Interviewer: A histidine on a loop marks this site on the target, the cell division cycle protein 27 homolog from Bdelloidea. The binder is a nanobody, and numbering runs sequentially along each chain, with no antibody scheme.

The target: MSVAIDSVKVYINQFIHNFDYVDAIFLAERLYAEVKNDESTYLLARTYYLSGDVNKSYWLLRNSSIEHVPAAKLLLAKCCFDTDKLHEAESILVGNCLSINTLALDDFVNDHGDQAAFALQLLAKVCEKSDRHQKASECYRKSLKLNPFLWSSFEALCRLGRYFKN

The starting binder: QVQLQESGGGLVQPGGSLRLSCAASGSLGIFRSMGWYRQTPGNQRELVATITSNGSIYYADSLKGRFTISRENAENTVYLQMNSLKPEDTAIYYCKYREVTRRGTYLYYWGQGTQVTVSS

Computed backbone of the complex, before any changes:
Amino acid sequence: MSVAIDSVKVYINQFIHNFDYVDAIFLAERLYAEVKNDESTYLLARTYYLSGDVNKSYWLLRNSSIEHVPAAKLLLAKCCFDTDKLHEAESILVGNCLSINTLALDDFVNDHGDQAAFALQLLAKVCEKSDRHQKASECYRKSLKLNPFLWSSFEALCRLGRYFKN
Amino acid sequence: QVQLQESGGGLVQPGGSLRLSCAASGSLGIFRSMGWYRQTPGNQRELVATITSNGSIYYADSLKGRFTISRENAENTVYLQMNSLKPEDTAIYYCKYREVTRRGTYLYYWGQGTQVTVSS
Repeated sequence: MSVAIDSVKVYINQFIHNFDYVDAIFLAERLYAEVKNDESTYLLARTYYLSGDVNKSYWLLRNSSIEHVPAAKLLLAKCCFDTDKLHEAESILVGNCLSINTLALDDFVNDHGDQAAFALQLLAKVCEKSDRHQKASECYRKSLKLNPFLWSSFEALCRLGRYFKN
Repeated sequence: QVQLQESGGGLVQPGGSLRLSCAASGSLGIFRSMGWYRQTPGNQRELVATITSNGSIYYADSLKGRFTISRENAENTVYLQMNSLKPEDTAIYYCKYREVTRRGTYLYYWGQGTQVTVSS
């Protein structure tokens, strides 16, 4: 673990914090070129995404394999969602859980770690956008079970309530 | 479909070494990664190491440089060199293969597992 590499990461994050995406991308691209690993890949993908270049983020992540990095997996799914690749987003999110129809919360938490609540919320959005309102509701409820402070999941359940009988 | 054949497990004394191999065969995808997970009784499978088709490598922090993953692209075979083995490394080691189809479907395959036992 080089001190120079850690310093570069600090500056990249500082540029992102100050909305200086031009300098953040420049440094993150250089870091990625020098040290091509999971961390530099995710940092560059995240920087592209935050700068609005969703397609660059998507292709970088898709051409790498970072399924063991939950934040990167979620970011890839988010890129898919933002570009209307709903099937791909769903496939990424359900991953090791086999299918959305047999989704077990414990398996999902094991697969997504600390990102599980947010992954469920995104999966719910995928389902909602593909008109699977019952599945969307199930996923929003599960996201709230993991993180009760996700107001946006609660709001979505209220919106979806008009499709169901009480 | 993809089939995975693991080999190289066995019984070894503490401090010893083993080399696991996993060969993938069948209809292999372009965008793929392969790696190793391990499982002890009563616990979830935990990541050991992965390597991607573009050469990216990741190791679980707990291994502290004792394990090395490598691959042989022409044969779609990955190896896990395990050195300085400890009793806590005793587990079933599973090969995992992941691919992304052109349609955007992510497919996951597991090997049958190979037992590694480190005992005094």

How do they meet?

Designer: Every structure and outcome here is computed, and none is measured. That histidine, target H68, lies against binder L47 and Y58. In the binder's CDR3 loop, R98 forms a salt bridge with target E67, and Y106 nestles among target L76, E88, S91 and I92.

Interviewer: In the opening round, does T105K disrupt the binder's association with the target?

Designer: Yes, predicted association is disrupted. The CDR3 threonine hydrogen-bonds to target H87, whereas the lysine variant has no reliable pose. A long, charged side chain may fit poorly there. The start remains the incumbent, our best so far.

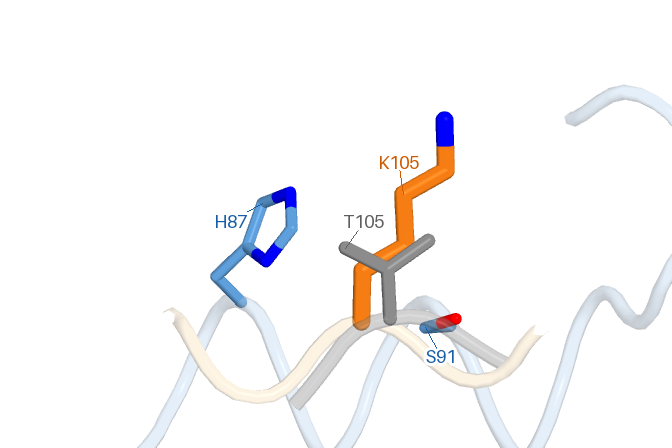
T105K near target H87 and S91, with the old side chain gray, the new one orange and target residues blue. Only one of the repeated predictions is pictured each time, with dashes for its possible hydrogen bonds; some don't hold up in repeat predictions, and the text doesn't count them.

Interviewer: Are S56R, R98I and Y108R an upgrade over the incumbent?

Designer: No, they're a predicted downgrade. In the incumbent, binder S56 grazes target K36, and binder Y108 rests on target G95. Isoleucine cannot keep the salt bridge to target E67, but with three swaps and an uncertain pose, the cause stays open.

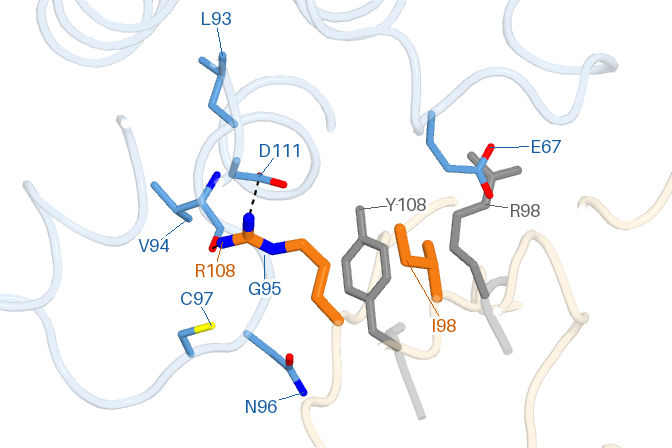
Y108R and R98I with target E67, G95, N96 and D111.

Interviewer: What do Y58V and R102E do to binding?

Designer: They greatly strengthen predicted binding, and both enter the incumbent. Position 58 in CDR2 trades target D38 and H68 for N37, S64 and I66. Binder Y37 and D61 gain hydrogen bonds to target H68 and N37, respectively. Position 102 in CDR3 has no lasting contact either way, yet neither swap can take sole credit.

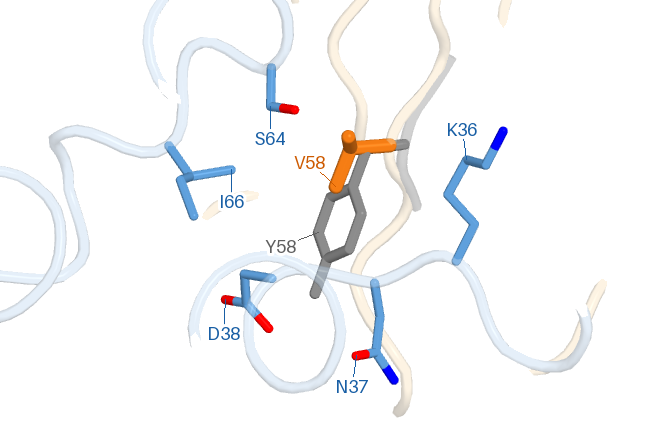
Y58V near target N37, D38, S64 and I66, with the old binder overlaid on the new pose.

Interviewer: Are V58Y and Y108R likely to make the binder stickier?

Designer: No, it's predicted to be far less sticky. Binder R108 gains a salt bridge to target D111 and hydrogen bonds to the target backbone, but approaches the positive target K73. The pose shifts, and binder S33 and Y37 lose their bonds to target S65 and H68. Those costs may outweigh the gains.

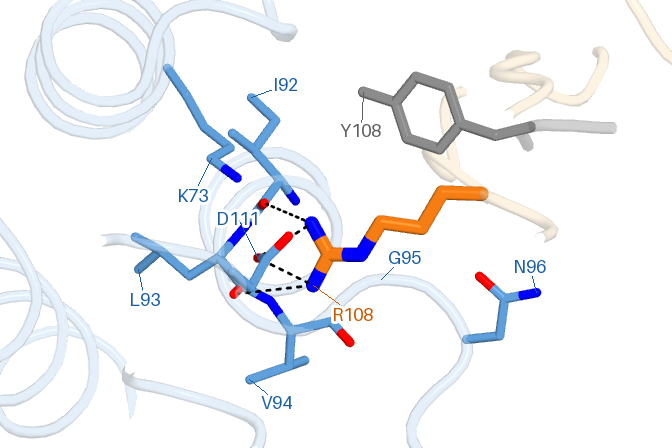
Y108R among target K73, I92, L93, V94 and D111.

Interviewer: Do G104K and Y108R leave affinity intact?

Designer: No, predicted affinity drops sharply, with no dependable pose. Binder G104 only skims target H87, E88 and S91, while binder Y108 lies against target N96. Replacing a flexible glycine may strain this version of CDR3.

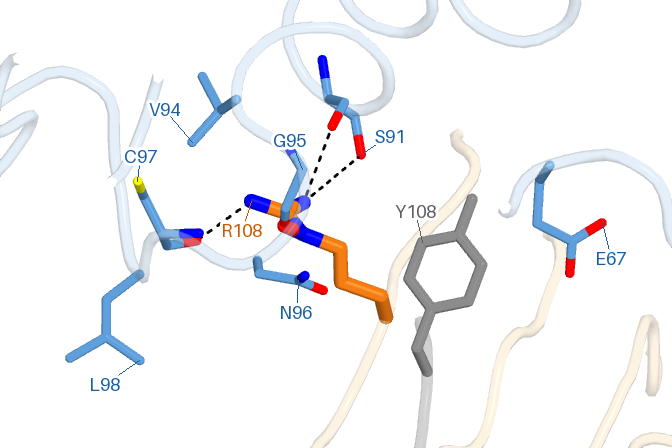
Y108R beside target V94, G95 and N96.

Interviewer: Do G104K, T105N and Y108R disrupt association?

Designer: No, predicted association is promoted, and all three join the incumbent. In a shifted pose, binder K104 lies against target E88 and R62, despite the latter's like charge, and binder R108 pairs with target D111. Binder R32 also reaches target R62.

Only T105N separates this from the previous round, so it makes the difference in this setting. Asparagine bonds to target H87 just as threonine does, so that contact doesn't explain why.

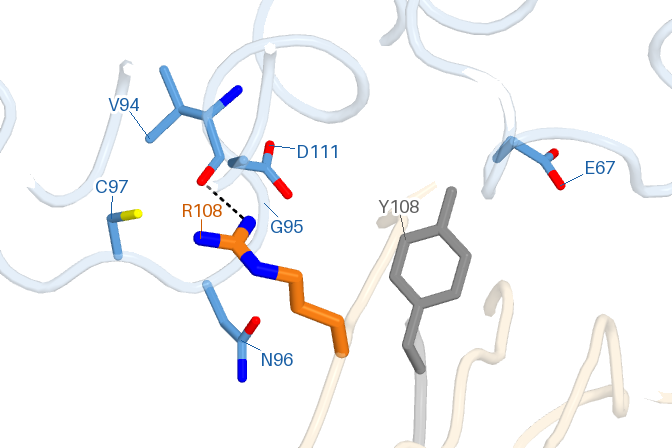
Y108R with target V94, N96 and D111.

Interviewer: Are S53N and L107Y an upgrade?

Designer: No, they're a steep predicted downgrade, without a trustworthy pose. Binder S53 in CDR2 hydrogen-bonds to target S65, and binder L107 in CDR3 touches target N96. Either larger replacement might crowd its partner.

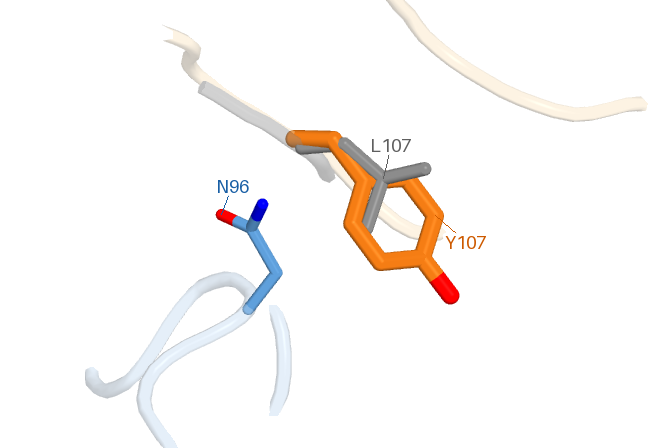
L107Y near target N96, overlaid on the earlier pose.

Interviewer: What do N54D, N105E and R108Y do to binding?

Designer: They severely weaken modelled binding and leave the placement uncertain. Binder N54 only brushes target N63 and S64. Tyrosine gives up the salt bridge to target D111, and glutamate alters the partner of target H87, next to acidic E88. Either could contribute.

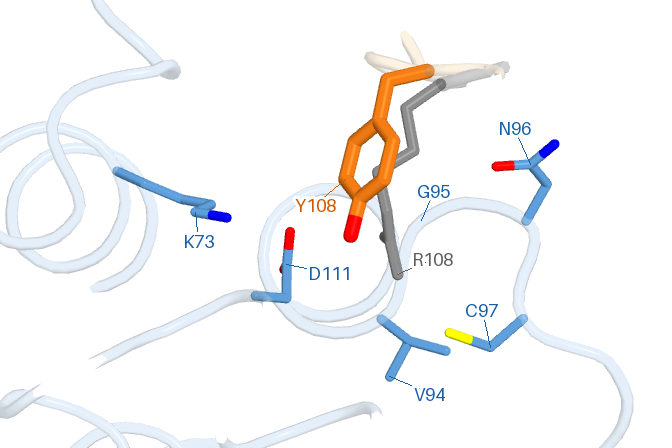
R108Y near target K73, V94 and D111, overlaid on the earlier pose.

Interviewer: Is V58Y alone likely to make the binder stickier?

Designer: Yes, it's predicted to be stickier, and the incumbent takes it. Valine by now hardly reaches target D38 and H68, whereas tyrosine spans target N37, D38, I66 and H68. Binder L47 also settles against that histidine. The broad ring seems to fill space that valine leaves empty in this pose, so a swap from a losing combination can deserve another try.

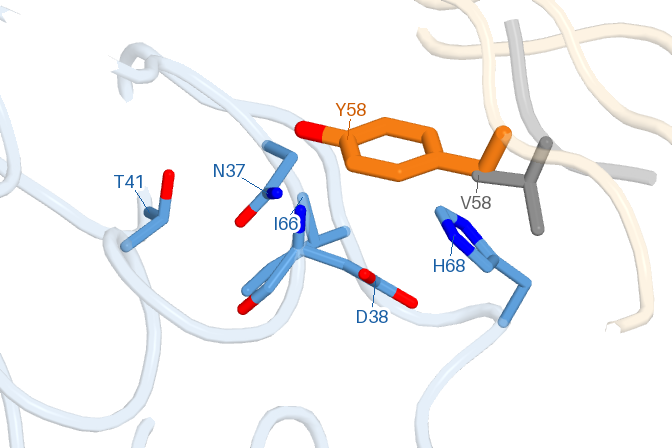
V58Y among target N37, D38, I66 and H68.

Interviewer: Does Y58E leave affinity intact?

Designer: No, computed affinity plunges, and no convincing pose emerges. Glutamate removes the ring and would bring negative charge near target D38, probably sacrificing packing while adding repulsion.

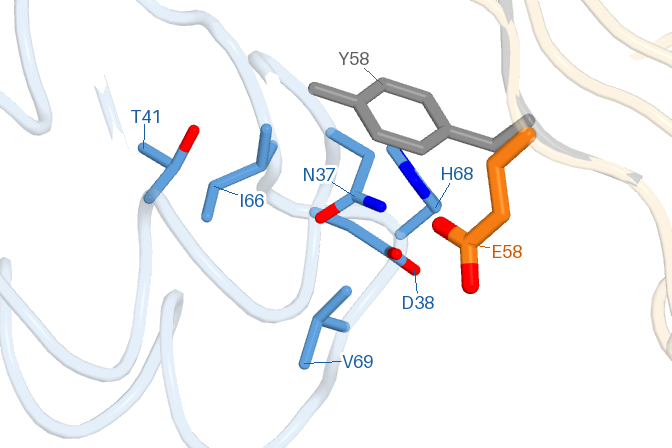
Y58E near target D38, I66 and H68, overlaid on the earlier pose.

Interviewer: Do R32K, N105E and R108Y disrupt association?

Designer: Yes, predicted association is badly disrupted. Binder R32 in CDR1 hydrogen-bonds to target S65 and the backbone of target L61 and R62, and pairs with target E67. Lysine keeps the charge but offers fewer hydrogen bonds. Still, the pose is unresolved, and the other two swaps also appear in an earlier loss.

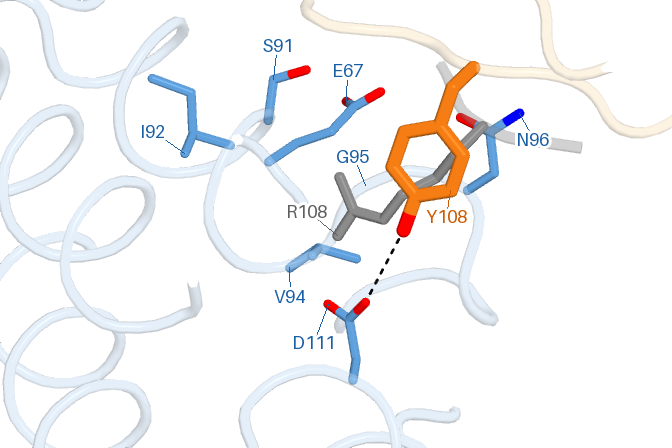
R108Y beside target I92, V94, N96 and D111.

Interviewer: Are R32Y, V100I and K104T an upgrade?

Designer: No, they're a major predicted downgrade, with no clear placement. Binder V100 in CDR3 has no persistent contact, so likelier causes are losing the arginine's network or the lysine's contact with target E88.

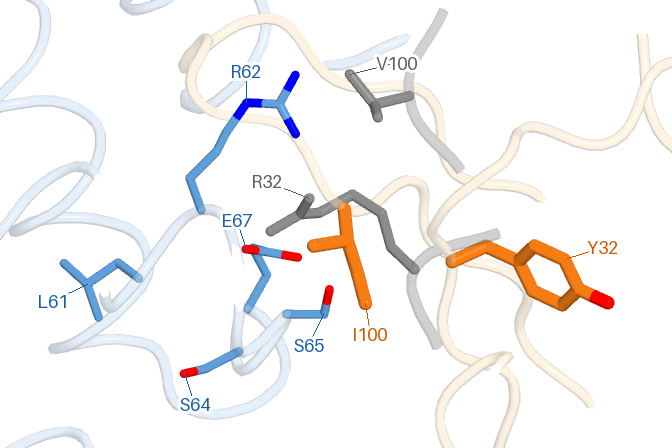
R32Y and V100I with target R62, S65 and E67, overlaid on the earlier pose.

Interviewer: What do S33D, V100P and K104E do to binding?

Designer: They weaken predicted binding greatly. Binder S33 in CDR1 only grazes target S65. Proline could distort CDR3, and glutamate could repel target E88, but without a reliable pose these are guesses.

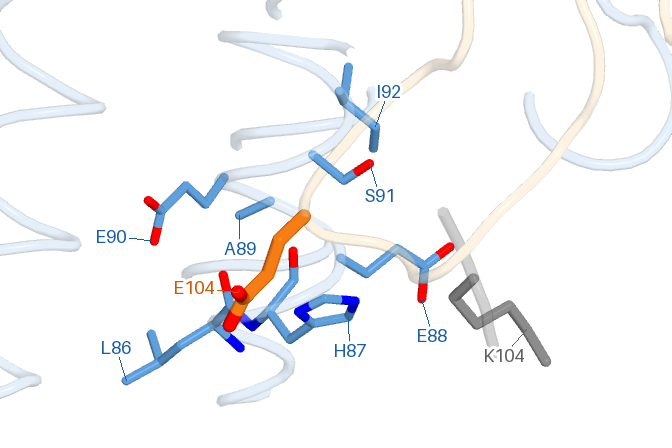
K104E near target H87, E88 and E90, overlaid on the earlier pose.

Interviewer: Is Y109H likely to make the binder stickier?

Designer: No, it's expected to be much less sticky. This CDR3 tyrosine scarcely meets target N96, and histidine makes no stable contact. Elsewhere, binder R32 loses its backbone bond to target S65, and binder Y58 loses target D38 and I66. The tyrosine may support the interface indirectly.

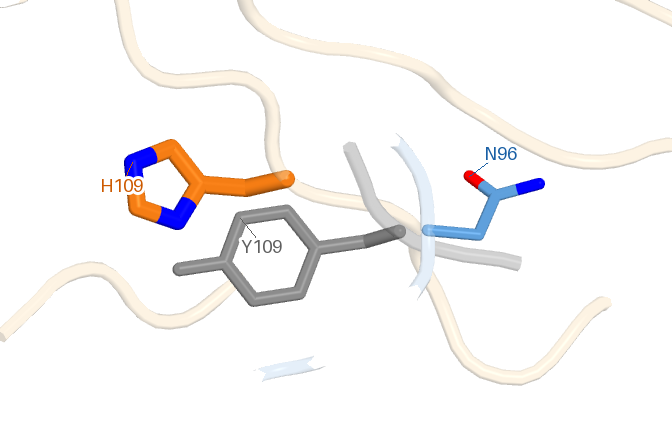
Y109H beside target N96.

Interviewer: Do S56H and L107K leave affinity intact?

Designer: Yes, predicted affinity is about the same, so the incumbent stays. The new CDR2 histidine hydrogen-bonds to target D38 and the backbone of target K36, and the lysine still touches target N96. Binder K96 gains a salt bridge to target D111, but binder Y58 loses target N37, I66 and H68. Gains and losses appear to cancel.

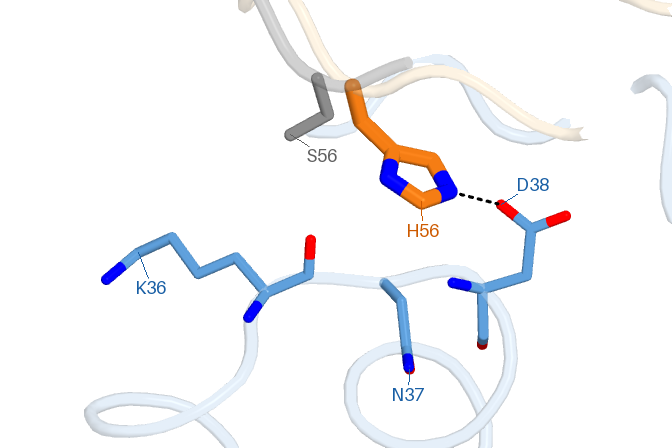
S56H with target K36, N37 and D38.

Interviewer: Do R98K and Y106F disrupt association?

Designer: Yes, modelled association is heavily disrupted, leaving no credible pose. Binder R98 lies along target E67 and H68, while binder Y106 hydrogen-bonds to target R62 and E88. Phenylalanine lacks the hydroxyl for those bonds, a plausible cause, though the lysine may matter too.

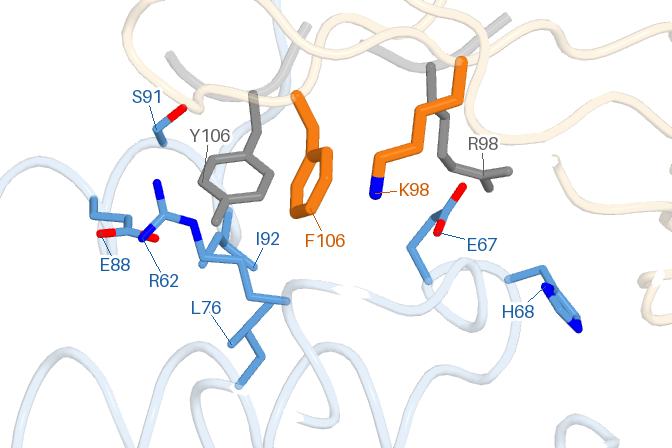
Y106F and R98K with target R62, E67, H68 and E88.

Interviewer: Are R32T and R108T an upgrade?

Designer: No, they're a large predicted downgrade, and the pose is uncertain. Short, neutral threonines cannot reproduce the salt bridges to target E67 and D111, and probably fall short of the target backbone too.

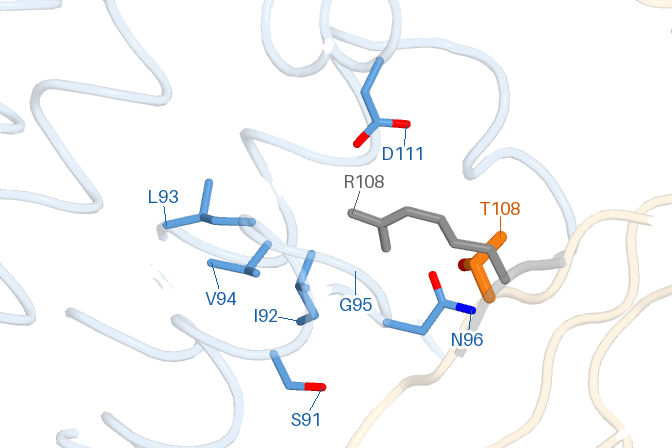
R108T near target I92, V94, N96 and D111.

Interviewer: Which design comes out best overall?

Designer: The incumbent from round nine, predicted to bind far better than the start. It carries R102E, G104K, T105N and Y108R, with tyrosine restored at 58.

Its sequence: QVQLQESGGGLVQPGGSLRLSCAASGSLGIFRSMGWYRQTPGNQRELVATITSNGSIYYADSLKGRFTISRENAENTVYLQMNSLKPEDTAIYYCKYREVTERKNYLRYWGQGTQVTVSS

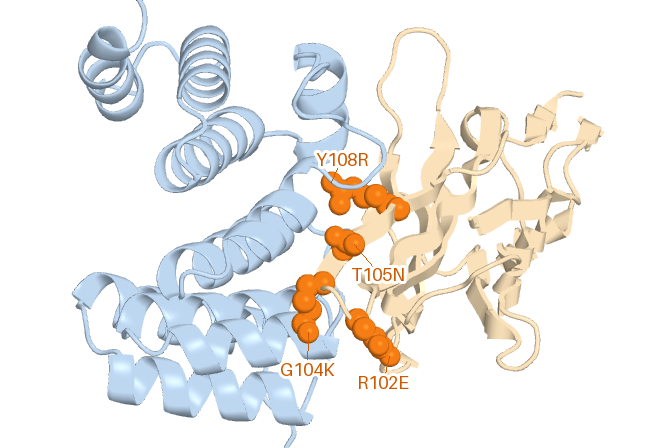
The final complex, with the target pale blue, the binder pale orange and side chains that differ from the start as orange spheres.

Interviewer: What does this target want from a binder?

Designer: The predictions favor two binder tyrosines: Y58 across the patch around target H68, and Y106 against target L76 and I92, with hydrogen bonds to target R62 and E88. They favor arginines at binder 32 and 108, each combining a salt bridge with bonds to the target backbone. R108 appears in a winner only alongside K104 and N105, so those three are best kept together. Binder Y109 is worth keeping despite its faint contact.

The clearest things to avoid, each predicted from a single swap, are glutamate at 58, histidine at 109 and, in the starting binder, lysine at 105. Combined swaps argue more tentatively against acids at 104 or 105, against removing the hydroxyl at 106, and against replacing either anchoring arginine.